The target is 8-oxo-dGTP diphosphatase from a candidate division Zixibacteria bacterium.

Target sequence: MKVVAAAILINDGKIFIAKRKLFAEGPEKWEFPNGKMQLGETPEQCLQRAMQEEFRMNIHIGDLYGESSYEYGQGSIKLMAFRVNWEGGDIISSSHDDFKWVDIADLRSFYFAPADMPIVEKLIKEGNGN

Starting nanobody, numbered sequentially along the chain: QVQLQESGGGLVQAGGSLRLSCAASGSNVELFWMGWYRQAPGKQRELVAVISGERTYYADSVKGRFTISRDNAKNTVYLQMDSLRPEDTAVYYCNADLGLLDDAEYWGQGTQVTVSS

Backbone model:
Amino acid sequence: MKVVAAAILINDGKIFIAKRKLFAEGPEKWEFPNGKMQLGETPEQCLQRAMQEEFRMNIHIGDLYGESSYEYGQGSIKLMAFRVNWEGGDIISSSHDDFKWVDIADLRSFYFAPADMPIVEKLIKEGNGN
Amino acid sequence: QVQLQESGGGLVQAGGSLRLSCAASGSNVELFWMGWYRQAPGKQRELVAVISGERTYYADSVKGRFTISRDNAKNTVYLQMDSLRPEDTAVYYCNADLGLLDDAEYWGQGTQVTVSS
């Protein structure tokens, strides 16, 4: 079981998303900032580390927003999405080409991986249920 | 282990049609960004089409002529190629990208498409 911890970072009604660096021409691939859990970490420790190391952002980890599990090849993956608050730092990543703060209602206009879509749909449903 | 097997390539006259298939094993194609890329001799590999969920994307050079589709029951992705031109001649590769893990991207071995004038 591999665990990926992802950040649901909402500020002023906009959610933070990142564009993966492309090594070949293709559609822009967007994702929530995330990290792969290392041996000996909790998911929260993983996300804290990844946000600082990959994005140079200090965050406070809040509640688990959602989770999904998937089987692929000979393995499995669990995606754990946490609400987070941005507490400081500059947004810099060598692994991403761009960043955006977007209205939650517009998330479907961005190309997310299928594995991210349950979280995307949950965000849109809850945001539209004002 | 995820494996991708392309089929359906061959020789076709300009203006003709061909359908490529990419049969997947080891995982459901629903979990991936599924794509077709092509590489002509002496050129870099380029994107042709991508399907993710209900969303599709096409390179400008094939838009309106090619259609990507998916049959989840057969765990297979297709590329319908209509109005073929000699510049479509290339090896066509199937690609599967999970998106969550950098090391969960898979490629087929390719199938040759040759369009004669």
């Amino acid at each position: 079981m591999k665990v990926v911890a992802a950040a649901i970072l909402i500020n002023d009604g906009k959610i933070f998303i990142a564009k993966r660096k492309l090594f070949a021409e293709g559609p822009e691939k967007w994702e929530f900032p995330n990290g792969k859990m290392q041996l000996g970490e909790t998911p929260e420790q993983c996300l804290q580390r990844a946000m600082q190391e990959e994005f140079r952002m200090n965050i406070h980890i809040g509640d688990l927003y959602g989770e999904s599990s998937y089987e692929y090849g000979q393995g499995s993956i669990k995606l754990m999405a946490f609400r987070v608050n941005w507490e400081g730092g500059d947004i810099i990543s060598s692994s991403h080409d761009d960043f955006k703060w977007v209205d939650i209602a517009d998330l479907r206009s961005f190309y997310f991986a299928p594995a991210d879509m349950p979280i995307v749909e949950k965000l849109i449903k809850e945001g539209n249920g004002n | 282990q995820v494996q991708l097997q392309e089929s359906g390539g061959g020789l076709v006259q300009a203006g003709g049609s061909l359908r490529l298939s990419c049969a997947a094993s080891g995982s459901n194609v629903e979990l991936f960004w599924m794509g077709w890329y092509r590489q002509a001799p002496g050129k870099q590999r380029e994107l042709v089409a991508v399907i993710s969920g209900e969303r599709t994307y096409y390179a400008d050079s094939v838009k309106g002529r090619f259609t990507i589709s998916r049959d989840n029951a057969k765990n297979t992705v297709y590329l319908q190629m209509d109005s073929l031109r000699p510049e479509d001649t290339a090896v066509y590769y199937c690609n599967a990208d999970l998106g969550l893990l950098d090391d969960a991207e898979y490629w087929g071995q390719g199938t040759q498409v040759t369009v004669s004038s």

All structures and binding effects here are computed estimates that only experiments could confirm.

In the binder, W33 of CDR1 lies against target K29 and Y111 through P114, while R55 of CDR2 rests on target Y111 and hydrogen-bonds to the R108 backbone. Following W33L+R55A, how does predicted binding compare with the starting design?

Result: It is far worse, and the starting design stays. No reliable binding pose emerges. Shrinking both side chains probably removes too much contact surface, though their effects cannot be separated.

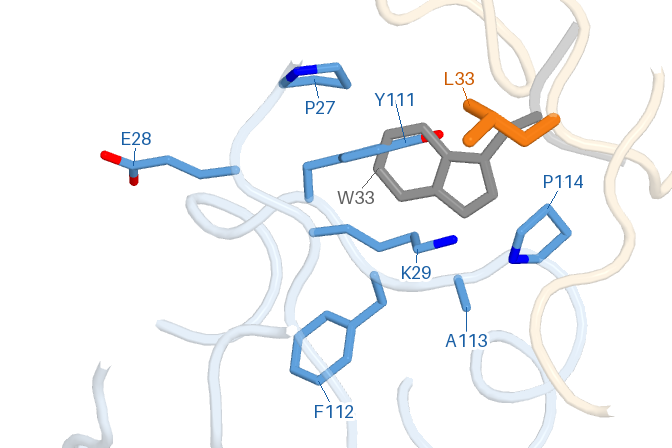
W33L near target K29 and Y111 through P114, with the old side chain gray, the new one orange and target residues blue. Throughout, dashed lines are the polar contacts of just the one model drawn; only those that persist from model to model count as bonds in the text.

Binder L98 in CDR3 touches target Y72. How would L98F change the modelled interaction?

Result: It would strengthen it, and L98F is carried forward. The phenylalanine contacts target Y70, I77 and A115 instead, while binder W33 loses its contact with target P114. The ring probably fills this hydrophobic patch better than leucine can.

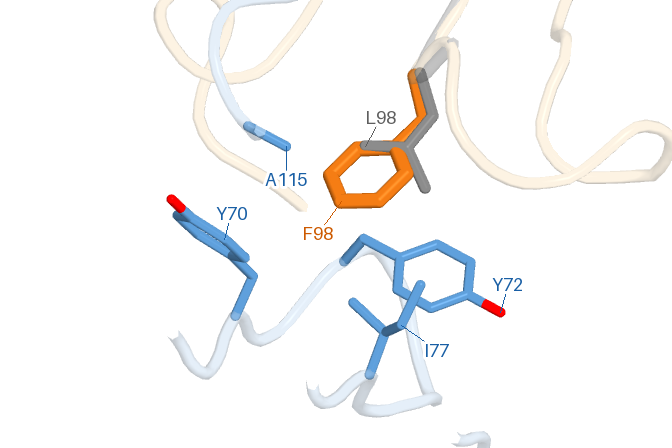
L98F among target Y70, Y72, I77 and A115.

Consider L31R, which replaces a CDR1 leucine resting on target Y70. Does it raise, lower or preserve predicted binding?

Result: It lowers it sharply and is dropped. Arginine only grazes target Y70, E71 and P114. A snug hydrophobic contact seems to be exchanged for a charge with no firm partner.

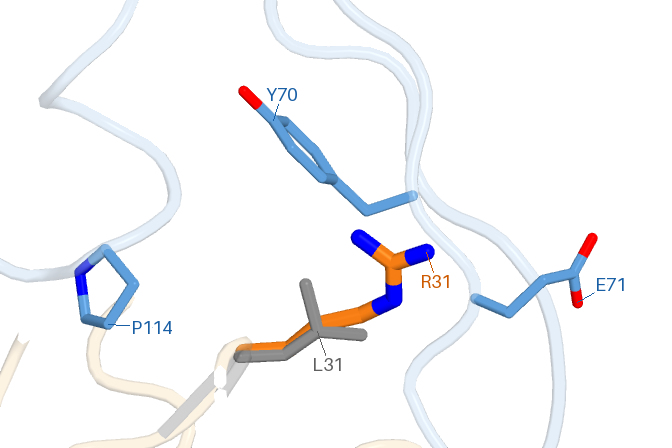
L31R beside target Y70, E71 and P114.

Binder S27 touches target Y72, and the backbone of binder G99 hydrogen-bonds to target R20. What consequence does S27L+G99D have for computed binding?

Result: Essentially none, so neither change is kept. D99 retains the backbone bond and adds salt bridges to target R20 and K29. However, L27 finds no lasting contact, and binder G26 loses its hydrogen bond to target G73. Gains and losses may cancel.

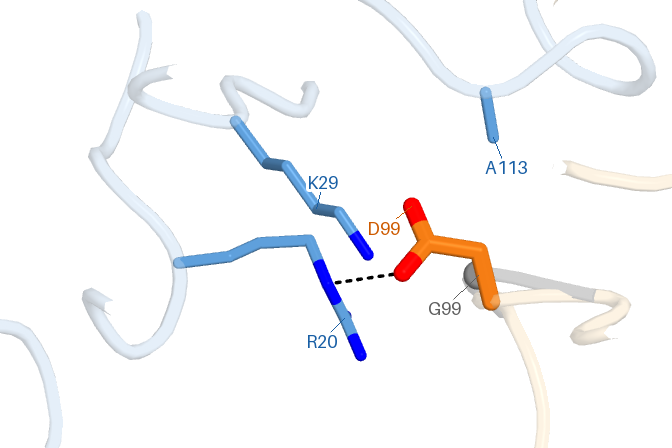
G99D with target R20, K29 and A113.

In CDR2, S52 grazes target F112 and P114, R55 holds target Y111 and the R108 backbone, and Y57 lies on target G26 and P27. By your best estimate, does S52F+R55Y+Y57R strengthen, weaken or preserve binding?

Result: It weakens it, by this prediction, and is set aside. All three new side chains gather on target Y111, with F52 also reaching P114 and M117. Position 57 leaves the target's G26–P27 loop, and binder D97 loses its salt bridge to target R20. These losses may outweigh the added packing.

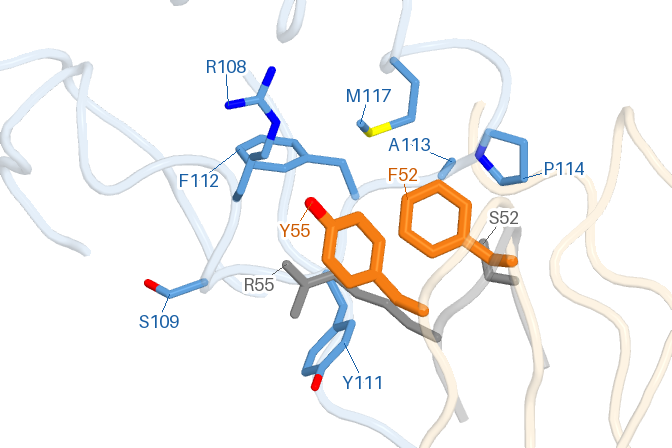
S52F+R55Y near target R108, Y111, P114 and M117.

Binder V50 sits against target P27, and binder D97 forms salt bridges with target R20 and K29. Is the V50I+D97G candidate predicted to bind more tightly than the best design so far?

Result: No, far less tightly, and it is dropped. The model cannot place the binder with confidence. Glycine removes a charge partner and may loosen CDR3, but crowding by isoleucine could also contribute.

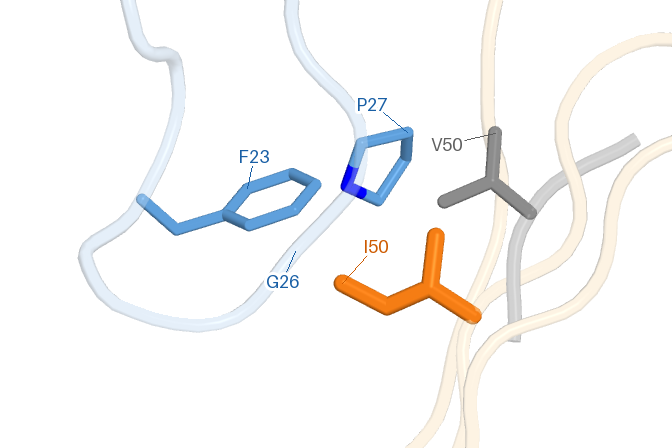
V50I near target F23, G26 and P27.

Binder R55 contacts target Y111 and the R108 backbone, while A104 in CDR3 touches target Y72. Following R55L+A104L, how does modelled binding compare with the best design so far?

Result: It is worse, and the pair is not kept. L104 adds target I77 to its Y72 contact, but binder L100 loses I77 and A115. L55 still touches target Y111 without the hydrogen bond, and may cover that ring less well than a long, flat-ended arginine.

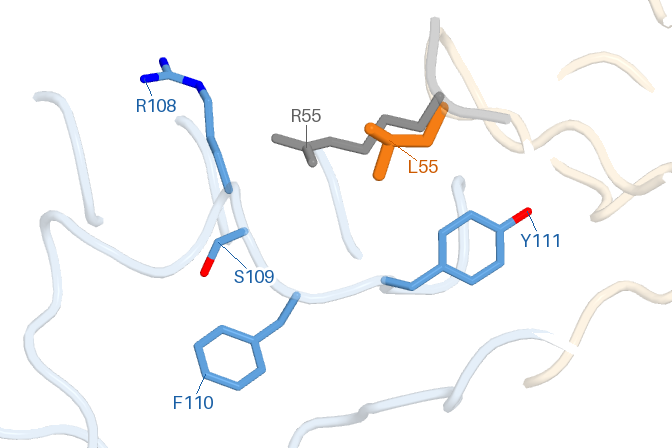
R55L beside target R108 through Y111.

Binder S27 touches target Y72, binder F32 grazes Y72 and P114, and binder F98 lies against Y70, I77 and A115. How would S27T+F32Y+F98V change the predicted interaction?

Result: It would weaken it, so the best design so far stands. T27 hydrogen-bonds to the target G73 backbone as binder G26 lets go, and Y32 makes only glancing contacts. V98 touches just target Y72, as the original leucine did, so vacating the hydrophobic patch is a likely cost.

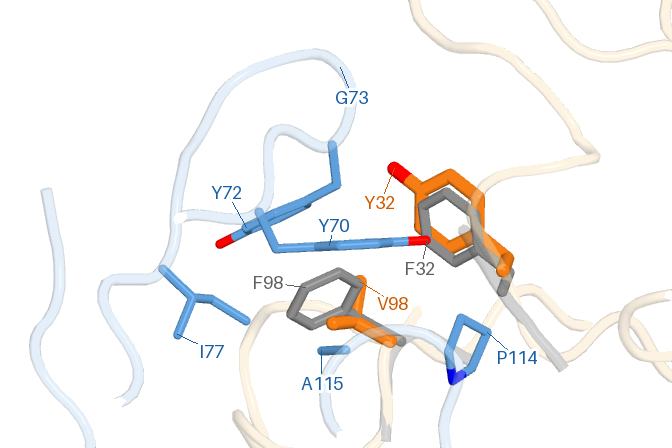
F98V+F32Y around target Y70, Y72, I77, P114 and A115.

Consider W33F+A104L. Binder W33 covers target K29 and Y111 through A113, and binder A104 touches target Y72. Does the pair raise, lower or preserve computed binding?

Result: It raises it, and both changes are carried forward. F33 keeps the tryptophan's contacts with a smaller ring, and L104 reaches target I77 as well as Y72. Binder L100 and L101 shift toward target A113 and V4, respectively. The hydrophobic side chains may fit together better, though neither change is tested alone.

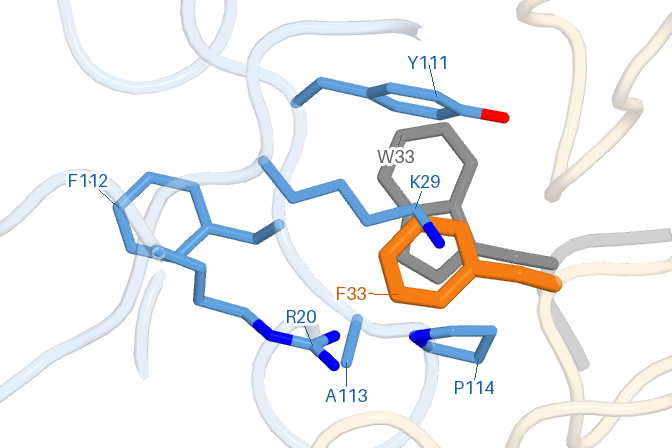
W33F with target K29 and Y111 through P114.

Binder S52 touches target Y111 and hydrogen-bonds to it through its own backbone. What consequence does S52A have for predicted binding?

Result: Binding is about the same, and serine stays. Alanine keeps both interactions and also touches target P114. The serine hydroxyl appears to contribute little.

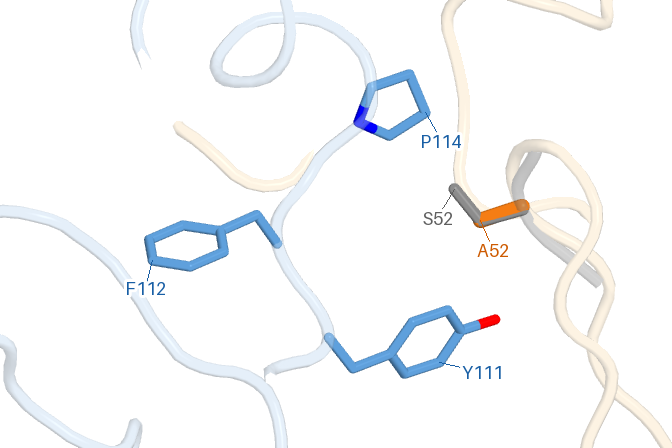
S52A near target Y111, F112 and P114.

Binder F32 grazes target P114, and binder R55 rests on Y111 while bonding to the target backbone from R108 to F110. Binder L100 nestles among target L79, A113, A115 and D116. Would you estimate that F32M+R55V+L100T strengthens, weakens or preserves binding?

Result: It weakens it, by this calculation, and is discarded. M32 remains marginal, and V55 retains only target Y111. T100 hydrogen-bonds to target K36 and D116 but gives up leucine's hydrophobic contacts, while binder F98 loses target I77 and A115. The polar gains probably cannot repay the lost packing.

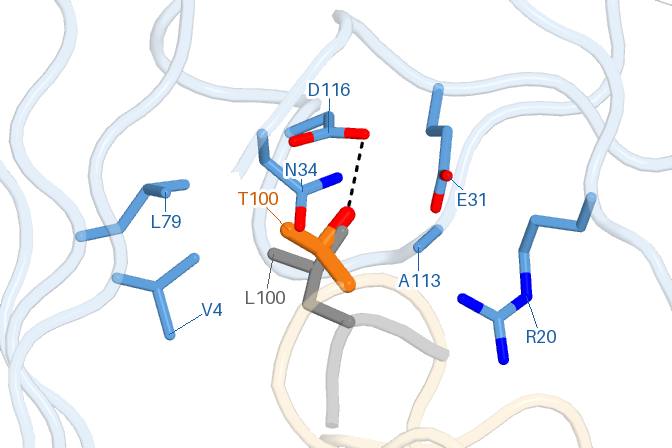
L100T among target N34, L79, A113 and D116.

Binder Y57 hydrogen-bonds to target E25 and lies on G26 and P27. Binder A59 barely reaches target E25, and binder E105 has no persistent contact. Is Y57W+A59K+E105R predicted to bind more tightly than the best design so far?

Result: Yes, more tightly, and all three changes are carried forward. W57 spreads across target E25, G26 and P27, and K59 forms a salt bridge with E25. R105 still makes no lasting contact. A broad ring and a complementary charge plausibly suit this loop, but no single change can be credited.

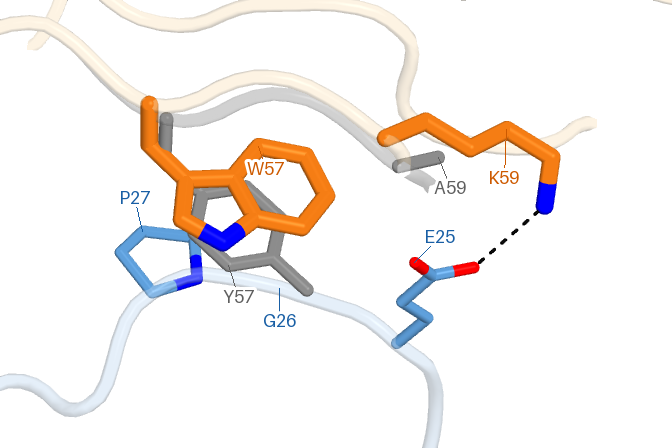
Y57W+A59K beside target E25, G26 and P27.

Binder R55 still lies on target Y111 and bonds to the backbone from R108 to F110. Following R55Y alone, how does modelled binding compare with the best design so far?

Result: It is comparable, and arginine stays. Tyrosine keeps the contact with target Y111 but none of the hydrogen bonds. Those bonds therefore seem dispensable if a flat side chain covers Y111.

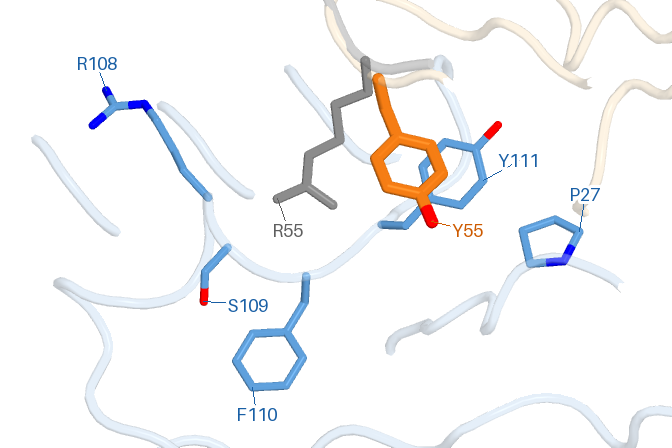
R55Y beside target R108 through Y111.

Binder F98 occupies the patch formed by target Y70, I77 and A115. How would F98W change the computed interaction?

Result: It would weaken it greatly, so phenylalanine stays. Tryptophan touches the same residues, but binder F33 loses target F112, and binder D102 loses a salt bridge to target R20. The larger ring may push neighbouring parts of the binder out of place.

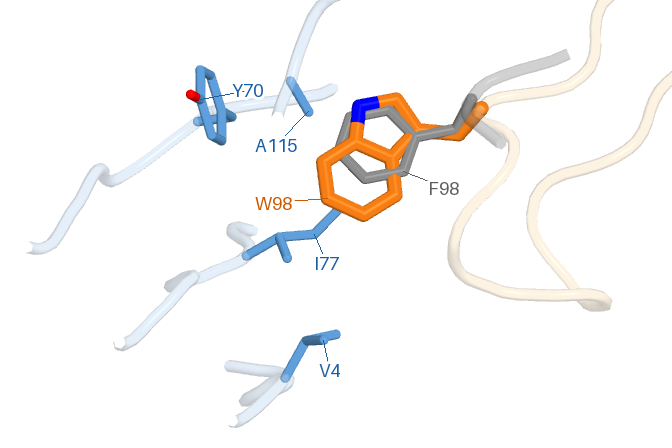
F98W with target Y70, I77 and A115.

Consider F98Y+L100I. Binder F98 contacts target Y70, I77 and A115, and binder L100 contacts L79, A113, A115 and D116. Does the pair raise, lower or preserve predicted binding?

Result: It lowers it and is not kept. Y98 has the same partners as phenylalanine, but I100 retains only target A115. Isoleucine's branching may limit its reach, and the tyrosine hydroxyl may sit poorly in hydrophobic surroundings.

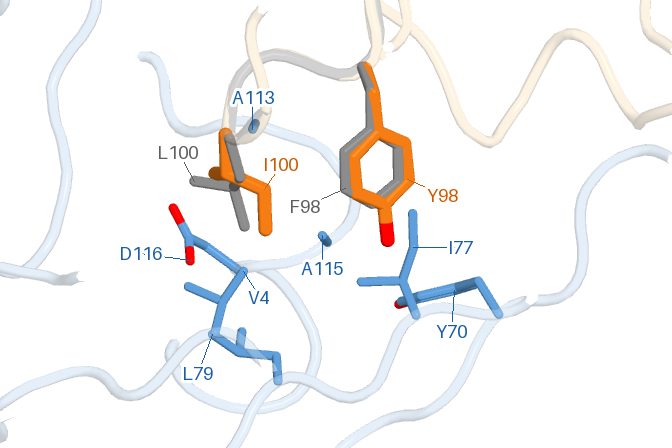
L100I+F98Y among target Y70, I77, L79, A113, A115 and D116.

Binder I51 grazes target Y111, binder S52 and R55 lie against it, and R55 also bonds to the nearby target backbone. What consequence does I51V+S52N+R55P have for modelled binding?

Result: Binding becomes much weaker, and the candidate is dropped. V51 stays peripheral, and N52 gains a hydrogen bond to the target F112 backbone. P55 keeps only target Y111, while binder D102 loses its salt bridge to target R20. Since tyrosine manages without arginine's bonds, proline's small size or its constraint on CDR2 is a likelier explanation.

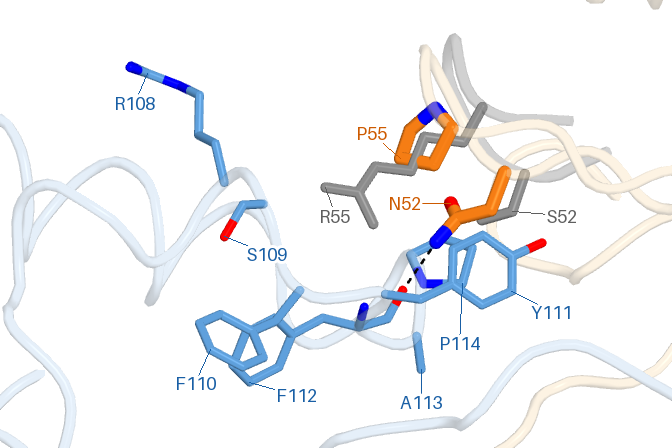
S52N+R55P along target R108 through P114.

Binder F33 covers target K29 and Y111 through P114, binder S52 touches Y111, and the binder G99 backbone bonds to target R20. What is your estimate for F33Y+S52V+G99L: stronger, weaker or unchanged binding?

Result: Weaker, by this prediction, so nothing is carried forward. V52 adds target P114 and L99 adds K29 and A113, but Y33 loses Y111 and F112. Binder D97 also loses its salt bridge to target K29. Extra bulk around that lysine may displace more useful contacts.

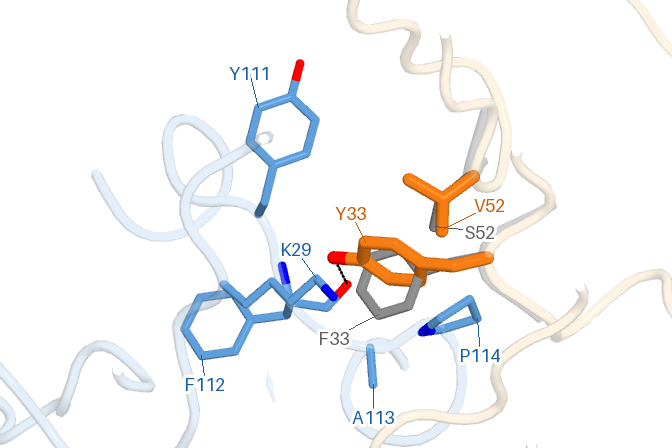
F33Y+S52V near target K29 and Y111 through P114.

In CDR3, F98 lies against target Y70, I77 and A115, G99 bonds to target R20, and L101 touches target K2, V4, K36 and I77. Is F98S+G99F+L101M predicted to bind more tightly than the best design so far?

Result: No, far less tightly, and it is discarded. S98 touches only target Y72, F99 trades the R20 bond for contact with K29, and M101 loses V4. Binder L100 also slips off target L79 and A113. Much of the loop's hydrophobic fit appears undone.

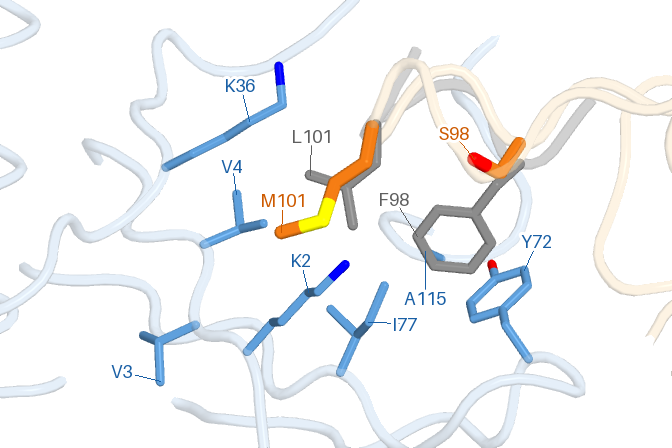
L101M+F98S around target K2, V4, K36, Y72, I77 and A115.

The best design overall carries W33F+Y57W+A59K+L98F+A104L+E105R. It is predicted to bind far better than the starting nanobody, with a confidently modelled interface.

Final sequence: QVQLQESGGGLVQAGGSLRLSCAASGSNVELFFMGWYRQAPGKQRELVAVISGERTWYKDSVKGRFTISRDNAKNTVYLQMDSLRPEDTAVYYCNADFGLLDDLRYWGQGTQVTVSS

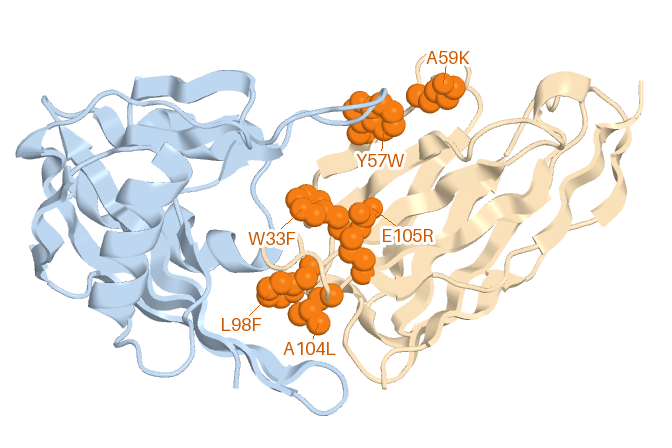
The whole final complex, with the target pale blue, the binder pale orange and side chains that differ from the start as orange spheres.

The predictions favor a closely fitted hydrophobic CDR3. Binder position 98 prefers phenylalanine against target Y70, I77 and A115, with leucines at 100, 101 and 104 covering the neighbouring surface, including target V4, Y72 and L79. Acidic binder residues D97, D102 and D103 pair with target K29, R20 and K2, respectively.

In CDR1, the predictions favor leucine at 31 against target Y70 and phenylalanine at 33 over K29 and Y111 through P114. In CDR2, they favor a small residue at 52, arginine or tyrosine at 55 on target Y111, and tryptophan at 57 together with lysine at 59 along target E25 through P27.

The single changes most clearly disfavored are arginine at 31 and tryptophan at 98. Combined changes also argue, less directly, against shrinking 98, replacing L100 or D97, and putting small or aliphatic residues at 55. Added contacts and salt bridges offer little predicted benefit when established ones are lost along the way.